# Design review: a minibinder for an Empedobacter DUF695 protein

The starting design was an 84-residue minibinder, modelled with its second and third helices against a DUF695 domain-containing protein from Empedobacter. All structures and binding outcomes here were computed, not measured.

Target: MKKIIYLSIIVLTSCHYKNDELKILNNSSSSLCYETVIFNIKDSMYYLGPASDKLATEQIKSPIVKTSIRSKINNEKYNGILYIYFLPCNKREEFWNNTDSIMKKQIDNIKMLKFTEEQLDSIDWLVIYN

Starting design: NEEDEEESEKDLEAMLKLLDSKKDKRKIKRVFGNILEAKESYADPEQLKDRAERFINMGKKVVGGKDPKKVKYVEKVLRKLANQ

Structure prediction before any mutation:
């Protein structure tokens, strides 16, 4: 009885709701930082994105953002991809100073994750760094 | 708003005219763009202030060294942008 009602509610709400609360889990053995990055098509440049934080081992965090990340990556001025770069926290200033050049050289490097909206939906907006 | 966007575009063009090299113009565009993205992204005013201050300092370095008037002007424009 409750299962049938619960399944019906899920179907109805999924027609009107999409989860877009990004959560980032550091499942590695080291404390580290993450930076989000977005690509502006008009400028042909990578910019620092909506979120950045420190993550202790086994810590999970959700960024507090002004504009939802889903809305941000769907904006036509971007390429539809959220990039997440995981790095030692003492390297953050170097990354901030050189975001575009690092991205253009290292976009396929380990520690760089990238997601479309569809890919984020498929993992229920939970990004795990191992 | 439209008035702030038009003023910001004029300010960017004025800063770009101070720079001779294409490389320096790209750096200033990047600094300007990152301040705009921070303003659209951070709900916390202290996080916005911290991010903006870092990019303001980078913009000062682009024109820094030999012309303190350019440094002062670039800082003024970038701080105005961050505070709009």
């Amino acid at each position: 009885m409750k299962k049938i009602i619960y399944l019906s509610i899920i179907v109805l709400t999924s027609c009107h709701y999409k989860n877009d609360e990004l959560k980032i889990l550091n499942n590695s053995s080291s404390s580290l930082c993450y930076e989000t990055v977005i690509f502006n098509i008009k400028d042909s440049m990578y910019y620092l994105g909506p979120a950045s934080d420190k993550l202790a081992t086994e810590q999970i965090k959700s960024p507090i953002v002004k504009t939802s990340i889903r809305s941000k990556i769907n904006n036509e001025k971007y390429n539809g991809i959220l990039y997440i770069y995981f790095l030692p926290c003492n390297k953050r200033e170097e990354f901030w100073n050189n975001t575009d050049s690092i991205m253009k050289k290292q976009i396929d490097n380990i520690k760089m994750l990238k997601f479309t909206e569809e890919q984020l939906d498929s993992i229920d907006w939970l990004v795990i760094y191992n | 708003n439209e008035e702030d966007e038009e003023e910001s575009e004029k300010d960017l063009e004025a800063m770009l005219k101070l720079l001779d090299s294409k490389k320096d113009k790209r750096k200033i565009k990047r600094v300007f763009g990152n301040i705009l993205e921070a303003k659209e992204s951070y709900a916390d005013p202290e996080q916005l202030k911290d991010r903006a201050e870092r990019f303001i300092n980078m913009g000062k370095k682009v024109v820094g060294g030999k012309d303190p008037k350019k440094v002062k002007y670039v800082e003024k424009v970038l701080r105005k942008l961050a505070n709009q």

Binder helix 2 ran along a target strand, with R26 and K29 against target M45, and R30 and N34 against target Y47. Further along, binder E37 and E40 paired with target K72, while the backbone of binder residues 39 to 41 hydrogen-bonded to target K66 and T67 in a loop. From binder helix 3, R51 paired with target E35, F55 touched target L48, and R54 and M58 rested on target W96.

Each candidate was made from, and compared with, the baseline: the best design up to that point.

## 1. R30->Q

With R30->Q, predicted binding was stronger. The arginine had lain against target Y47 and hydrogen-bonded to the backbone of target N97. Glutamine instead met target M45 and bonded to the backbone at target Y46 and D100. Binder R26 also lost its proximity to the like-charged target K104. A shorter, neutral side chain seemed to suit this spot, and the candidate became the baseline.

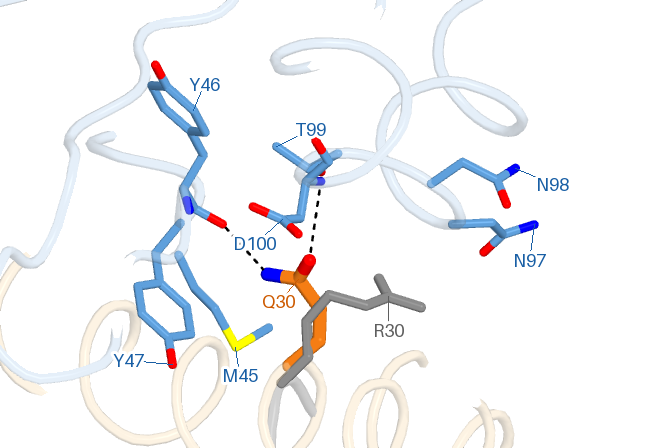
R30->Q near target M45, Y46, Y47 and D100, with the old side chain gray, the new one orange and target residues blue. Dashes in these pictures mark polar contacts in a single prediction; the text counts only contacts that most of the models share.

## 2. Q30->M and K39->N

Q30->M with K39->N left predicted binding about level. Methionine kept the contact with target M45 but lost glutamine's hydrogen bonds, suggesting they were not essential. Binder position 39 held target K66 through its backbone, which asparagine did equally. Neither substitution was kept.

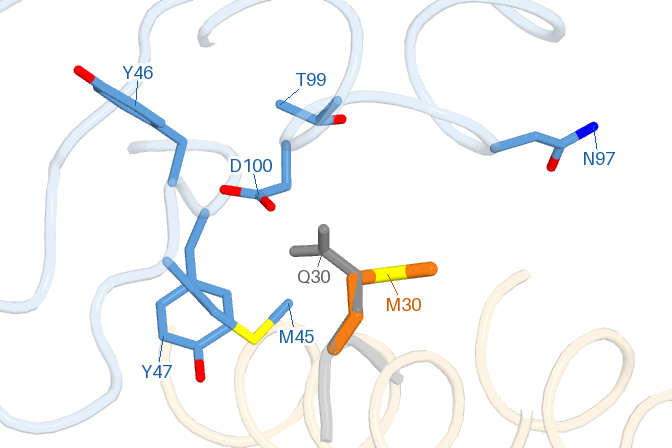
Q30->M beside target M45, Y46 and D100.

## 3. K29->Q and Q30->R

Combining K29->Q and Q30->R weakened predicted binding. Binder position 29 only grazed target M45 and Y47 in either form. The restored arginine gave up target M45, Y46 and D100 for a backbone bond to target N97, and binder R26 again approached target K104. Given candidate 1, arginine was the likelier cause.

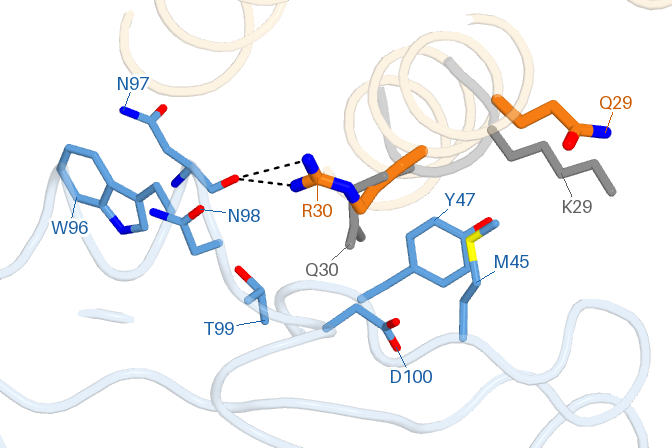
Q30->R and K29->Q near target M45, Y47 and N97.

## 4. G33->S

G33->S made predicted binding much weaker. Glycine had scarcely reached target Y47, whereas serine pressed on it and added a hydrogen bond. Binder Q30 meanwhile lost its bond to target D100. Even a small side chain probably crowded the tyrosine, outweighing the new contact.

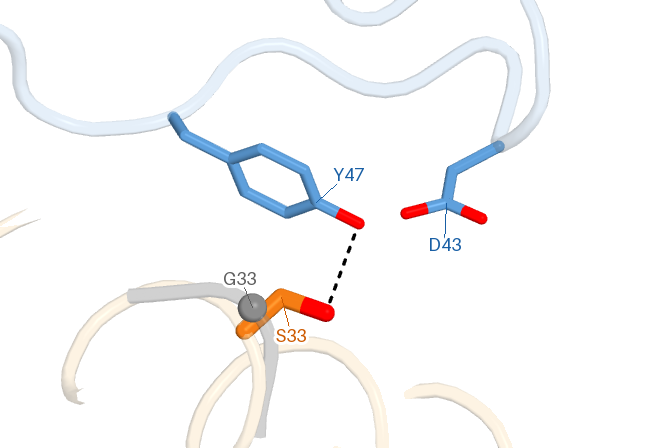
G33->S with target D43 and Y47.

## 5. R26->Y and K27->R

Predicted binding was essentially unchanged by R26->Y with K27->R. Where binder R26 had only brushed target M45 and D100, tyrosine lay against both and hydrogen-bonded to the aspartate. Arginine at binder position 27 kept lysine's backbone bond to target N97 and added packing there. These gains, perhaps offset by binder Q30 losing its bond to target D100, did not displace the baseline.

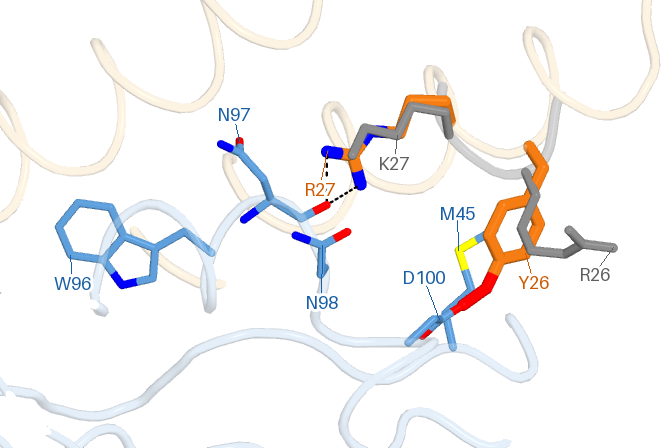
R26->Y and K27->R near target M45, N97 and D100.

## 6. E40->L

E40->L had little effect on predicted binding. Glutamate had formed salt bridges with target K72 and K77 and a backbone bond to target T67, while leucine made only glancing contact. The bridges apparently contributed little, as is common where water competes for charged groups.

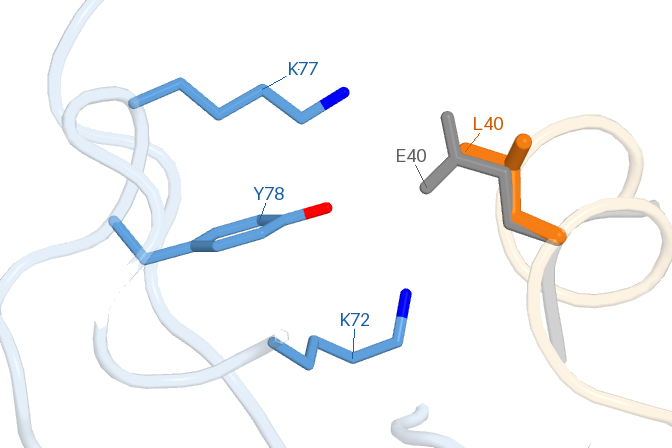
E40->L near target K72, K77 and Y78.

## 7. Q30->R and D67->G

For Q30->R with D67->G, predicted binding was weaker. Arginine again traded glutamine's contacts for a bond to the backbone of target N97. Binder position 67, in a loop, had no lasting target contact before or after. Suspicion again fell on arginine, though glycine could have loosened the loop.

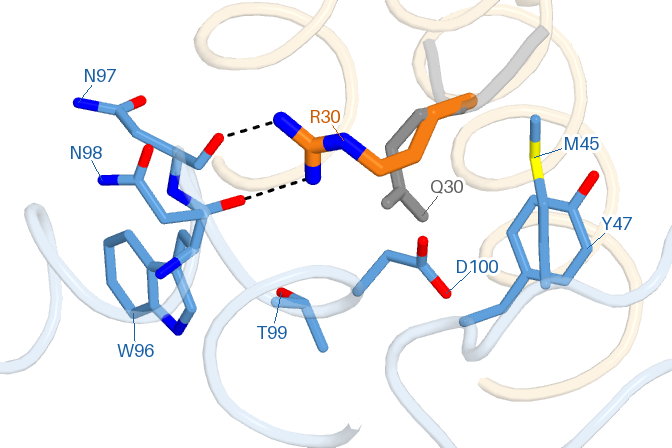
Q30->R among target M45, Y47, N97 and D100.

## 8. R26->Y

R26->Y alone gave predicted binding similar to the baseline's. Tyrosine again replaced a faint contact with packing on target M45 and D100 and a hydrogen bond to the latter. Binder Q30 lost its hold on those same residues, so the two positions may have competed for one patch.

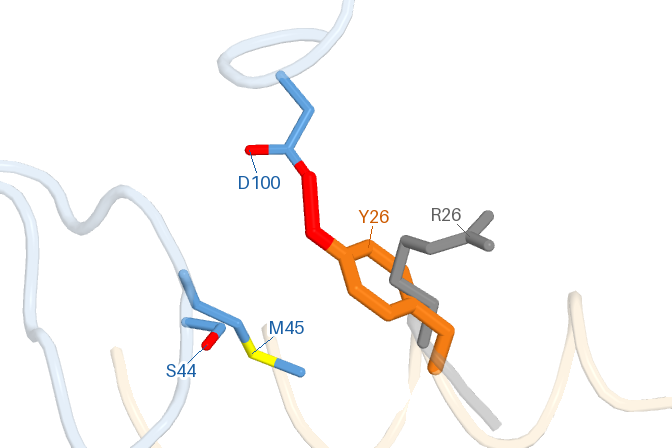
R26->Y beside target S44, M45 and D100.

## 9. E40->Q

After E40->Q, predicted binding held steady. The neutral amide kept the backbone bond to target T67 but lost the salt bridges to target K72 and K77. As with leucine, the negative charge appeared dispensable.

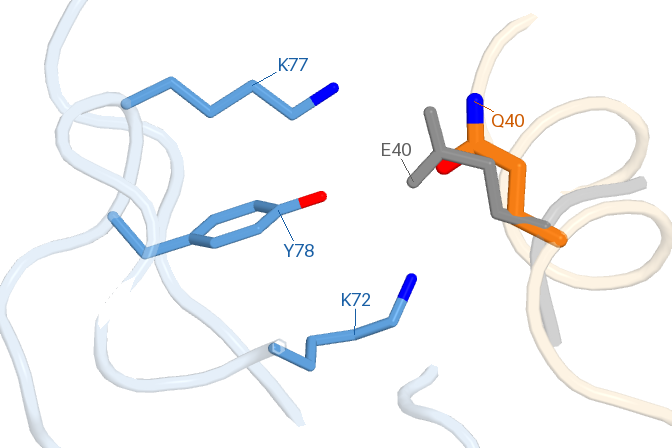
E40->Q near target K72, K77 and Y78.

## 10. N34->K and R54->Y

N34->K with R54->Y left predicted binding far weaker, and the model could not place the binder reliably. Binder N34 had touched target L48 and hydrogen-bonded to its backbone, while binder R54 had paired with target E93 and rested on target W96. A long lysine might have disrupted the close fit at the strand, but the two substitutions could not be separated.

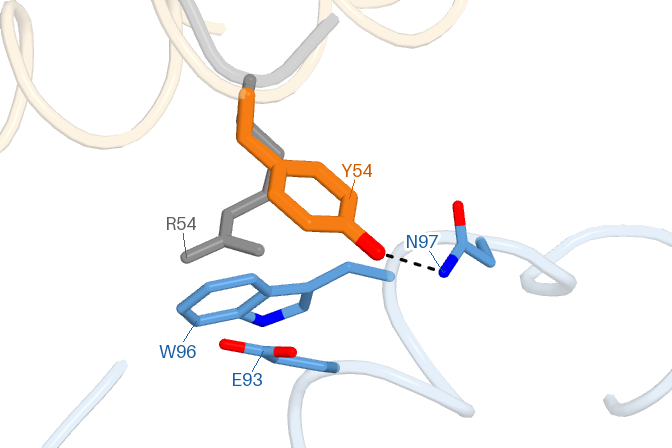
R54->Y with target E93, W96 and N97.

## 11. F55->L

F55->L made no real difference to predicted binding. Phenylalanine had leaned on target L48, and the smaller leucine found no consistent partner. The ring's contact therefore seemed minor.

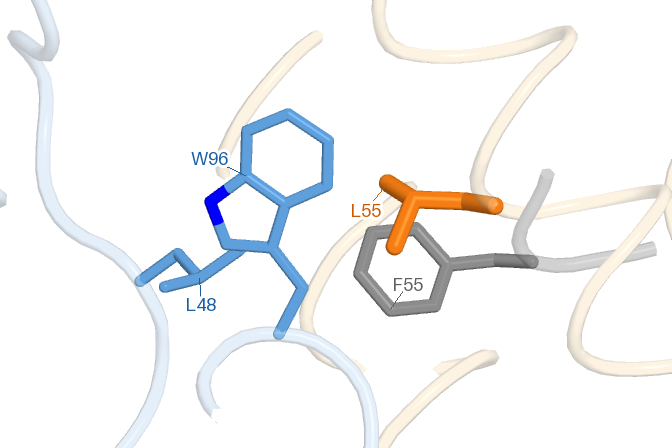
F55->L near target L48 and W96.

## 12. E40->R

Predicted binding stayed about the same with E40->R. Glutamate's salt bridges gave way to an arginine lying against the like-charged target K77. New links from binder E9 to target K42 and binder S41 to target K72 may have compensated. Acidic, neutral, hydrophobic and basic residues had all fared alike here.

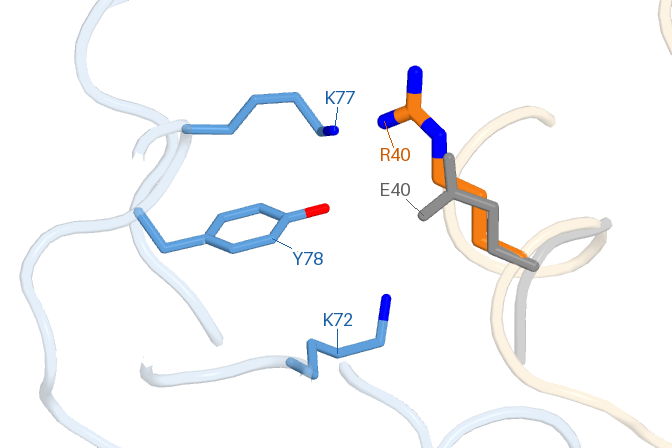
E40->R beside target K72, K77 and Y78.

## 13. G33->I

With G33->I, predicted binding was much weaker. Isoleucine pressed against target Y47, which glycine had hardly touched, and binder E37 lost its packing on target Y47 and Y78. Since polar serine had also done badly, lack of room was a likelier explanation than polarity.

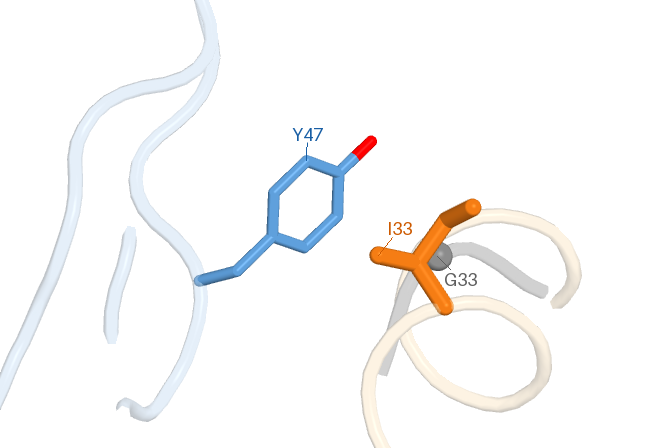
G33->I next to target Y47.

## 14. Q30->R and S41->E

Q30->R with S41->E sharply weakened predicted binding, leaving no dependable model of the complex. Binder Q30 had engaged target M45, Y46 and D100, and binder S41 had sat against target P50 while pairing backbones with target K66. Arginine's earlier penalties were milder, hinting that the larger, charged glutamate fitted poorly by the loop, though it was not tested alone.

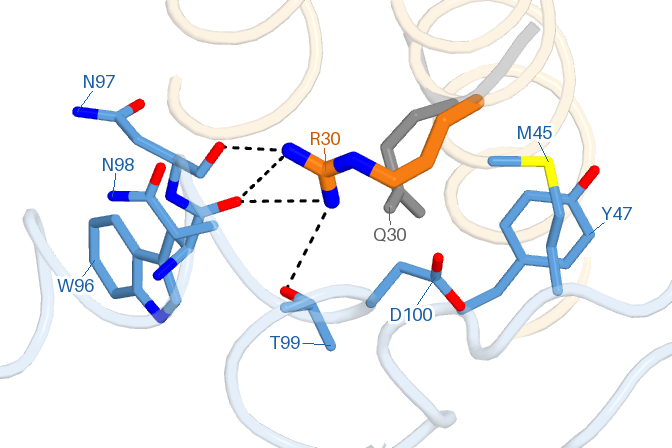
Q30->R with target M45, Y47, N97 and D100.

## 15. G33->L and F55->R

Predicted binding was far weaker for G33->L with F55->R, and the binder's position was uncertain. Leucine added bulk facing target Y47, while arginine put a charge where phenylalanine had met the hydrophobic target L48. The other results at binder position 33 suggested leucine could have sufficed, but arginine may have contributed.

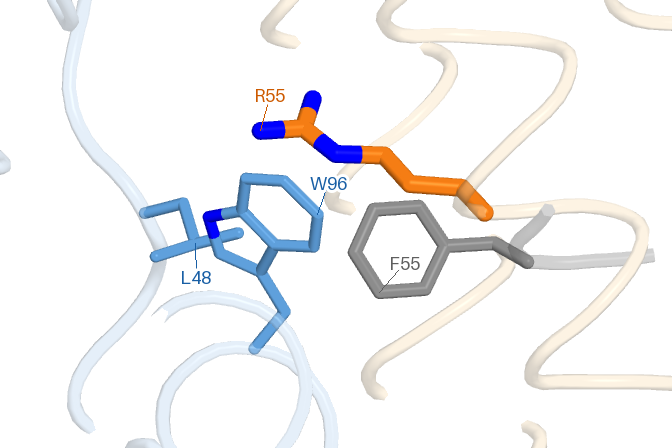
F55->R near target L48 and W96.

## 16. R26->Q and E37->R

R26->Q with E37->R gave weaker predicted binding. Glutamine turned a faint contact with target D100 into a hydrogen bond. Arginine at binder position 37 still bonded to target Y78, but lost the salt bridge to target K72 and shifted from target I38, Y47 and Y78 to pack against target L48. Binder E40 also let go of target T67 and K77. The charge reversal was the more plausible, though unproven, cause.

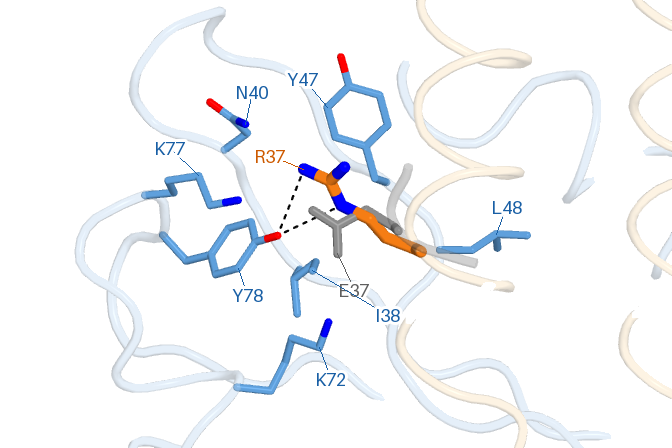
E37->R among target I38, Y47, L48, K72 and Y78.

## 17. R54->P

R54->P left predicted binding roughly where it was. Proline lost the salt bridge to target E93 but stayed against target W96, which binder F55 now also reached. The bridge seemed expendable, and the model tolerated proline despite its tendency to disturb helices.

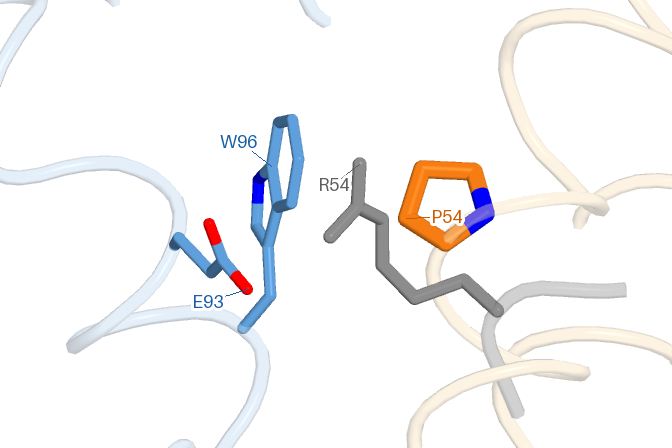
R54->P beside target E93 and W96.

## 18. R54->H and M58->V

With R54->H and M58->V, predicted binding was stronger. Histidine exchanged the salt bridge for packing on target E93, kept target W96 and hydrogen-bonded to target N97. Valine only skimmed target N97, where methionine had rested, and binder F55 gained contact with target W96. Shorter side chains may have let helix 3 settle better against the target helix. Neither substitution could be credited alone, and both entered the baseline.

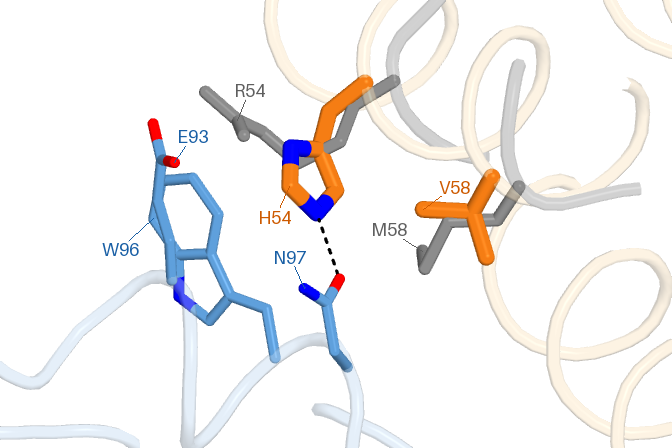
R54->H and M58->V near target E93, W96 and N97.

## 19. H54->E

H54->E strengthened predicted binding. Glutamate kept only the packing on target W96, losing histidine's contacts with target E93 and N97, so its own contacts did not explain the gain. Changes elsewhere might have helped: binder R26 gained a salt bridge to target D100 and a backbone bond to target S44, and binder K27 bonded to the backbone of target W96. The substitution was kept.

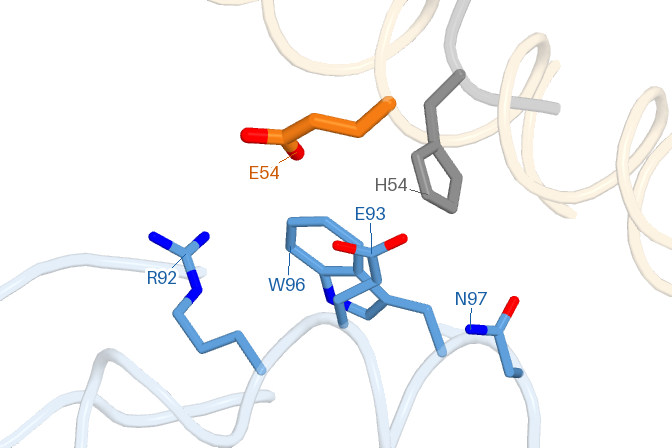
H54->E among target R92, E93, W96 and N97.

## What the predictions favored

Candidate 19 was the best design, carrying R30->Q, R54->E and M58->V relative to the start. Its predicted binding was far stronger than the starting design's, and its interface was modelled with confidence.

Final design: NEEDEEESEKDLEAMLKLLDSKKDKRKIKQVFGNILEAKESYADPEQLKDRAEEFINVGKKVVGGKDPKKVKYVEKVLRKLANQ

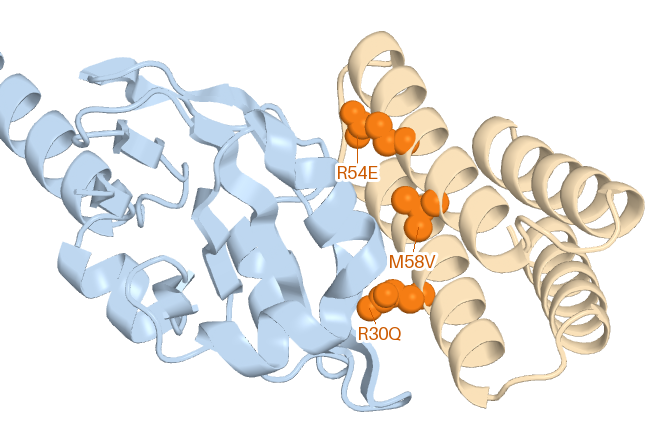
The final complex, with the target pale blue, the binder pale orange and side chains that differ from the start as orange spheres.

The predictions favored binder helix 2 lying close along the target strand from M45 to L48. The clearest preference was for glycine at binder position 33, facing target Y47, where added bulk was best avoided. Binder position 30 preferred uncharged glutamine, or apparently methionine, to arginine.

Binder N34 bonding to the backbone of target L48, acidic E37 beside target K72 and Y78, and small S41 against the target loop all looked worth preserving. Lysine, arginine and glutamate at those respective positions accompanied losses, though only in paired substitutions.

On binder helix 3, the predictions favored glutamate at 54 with valine at 58, both against target W96. Binder position 40 accepted varied chemistry, 26 accepted tyrosine and 55 accepted leucine, all without predicted gain. Close fit appeared to matter more to this target than extra contacts.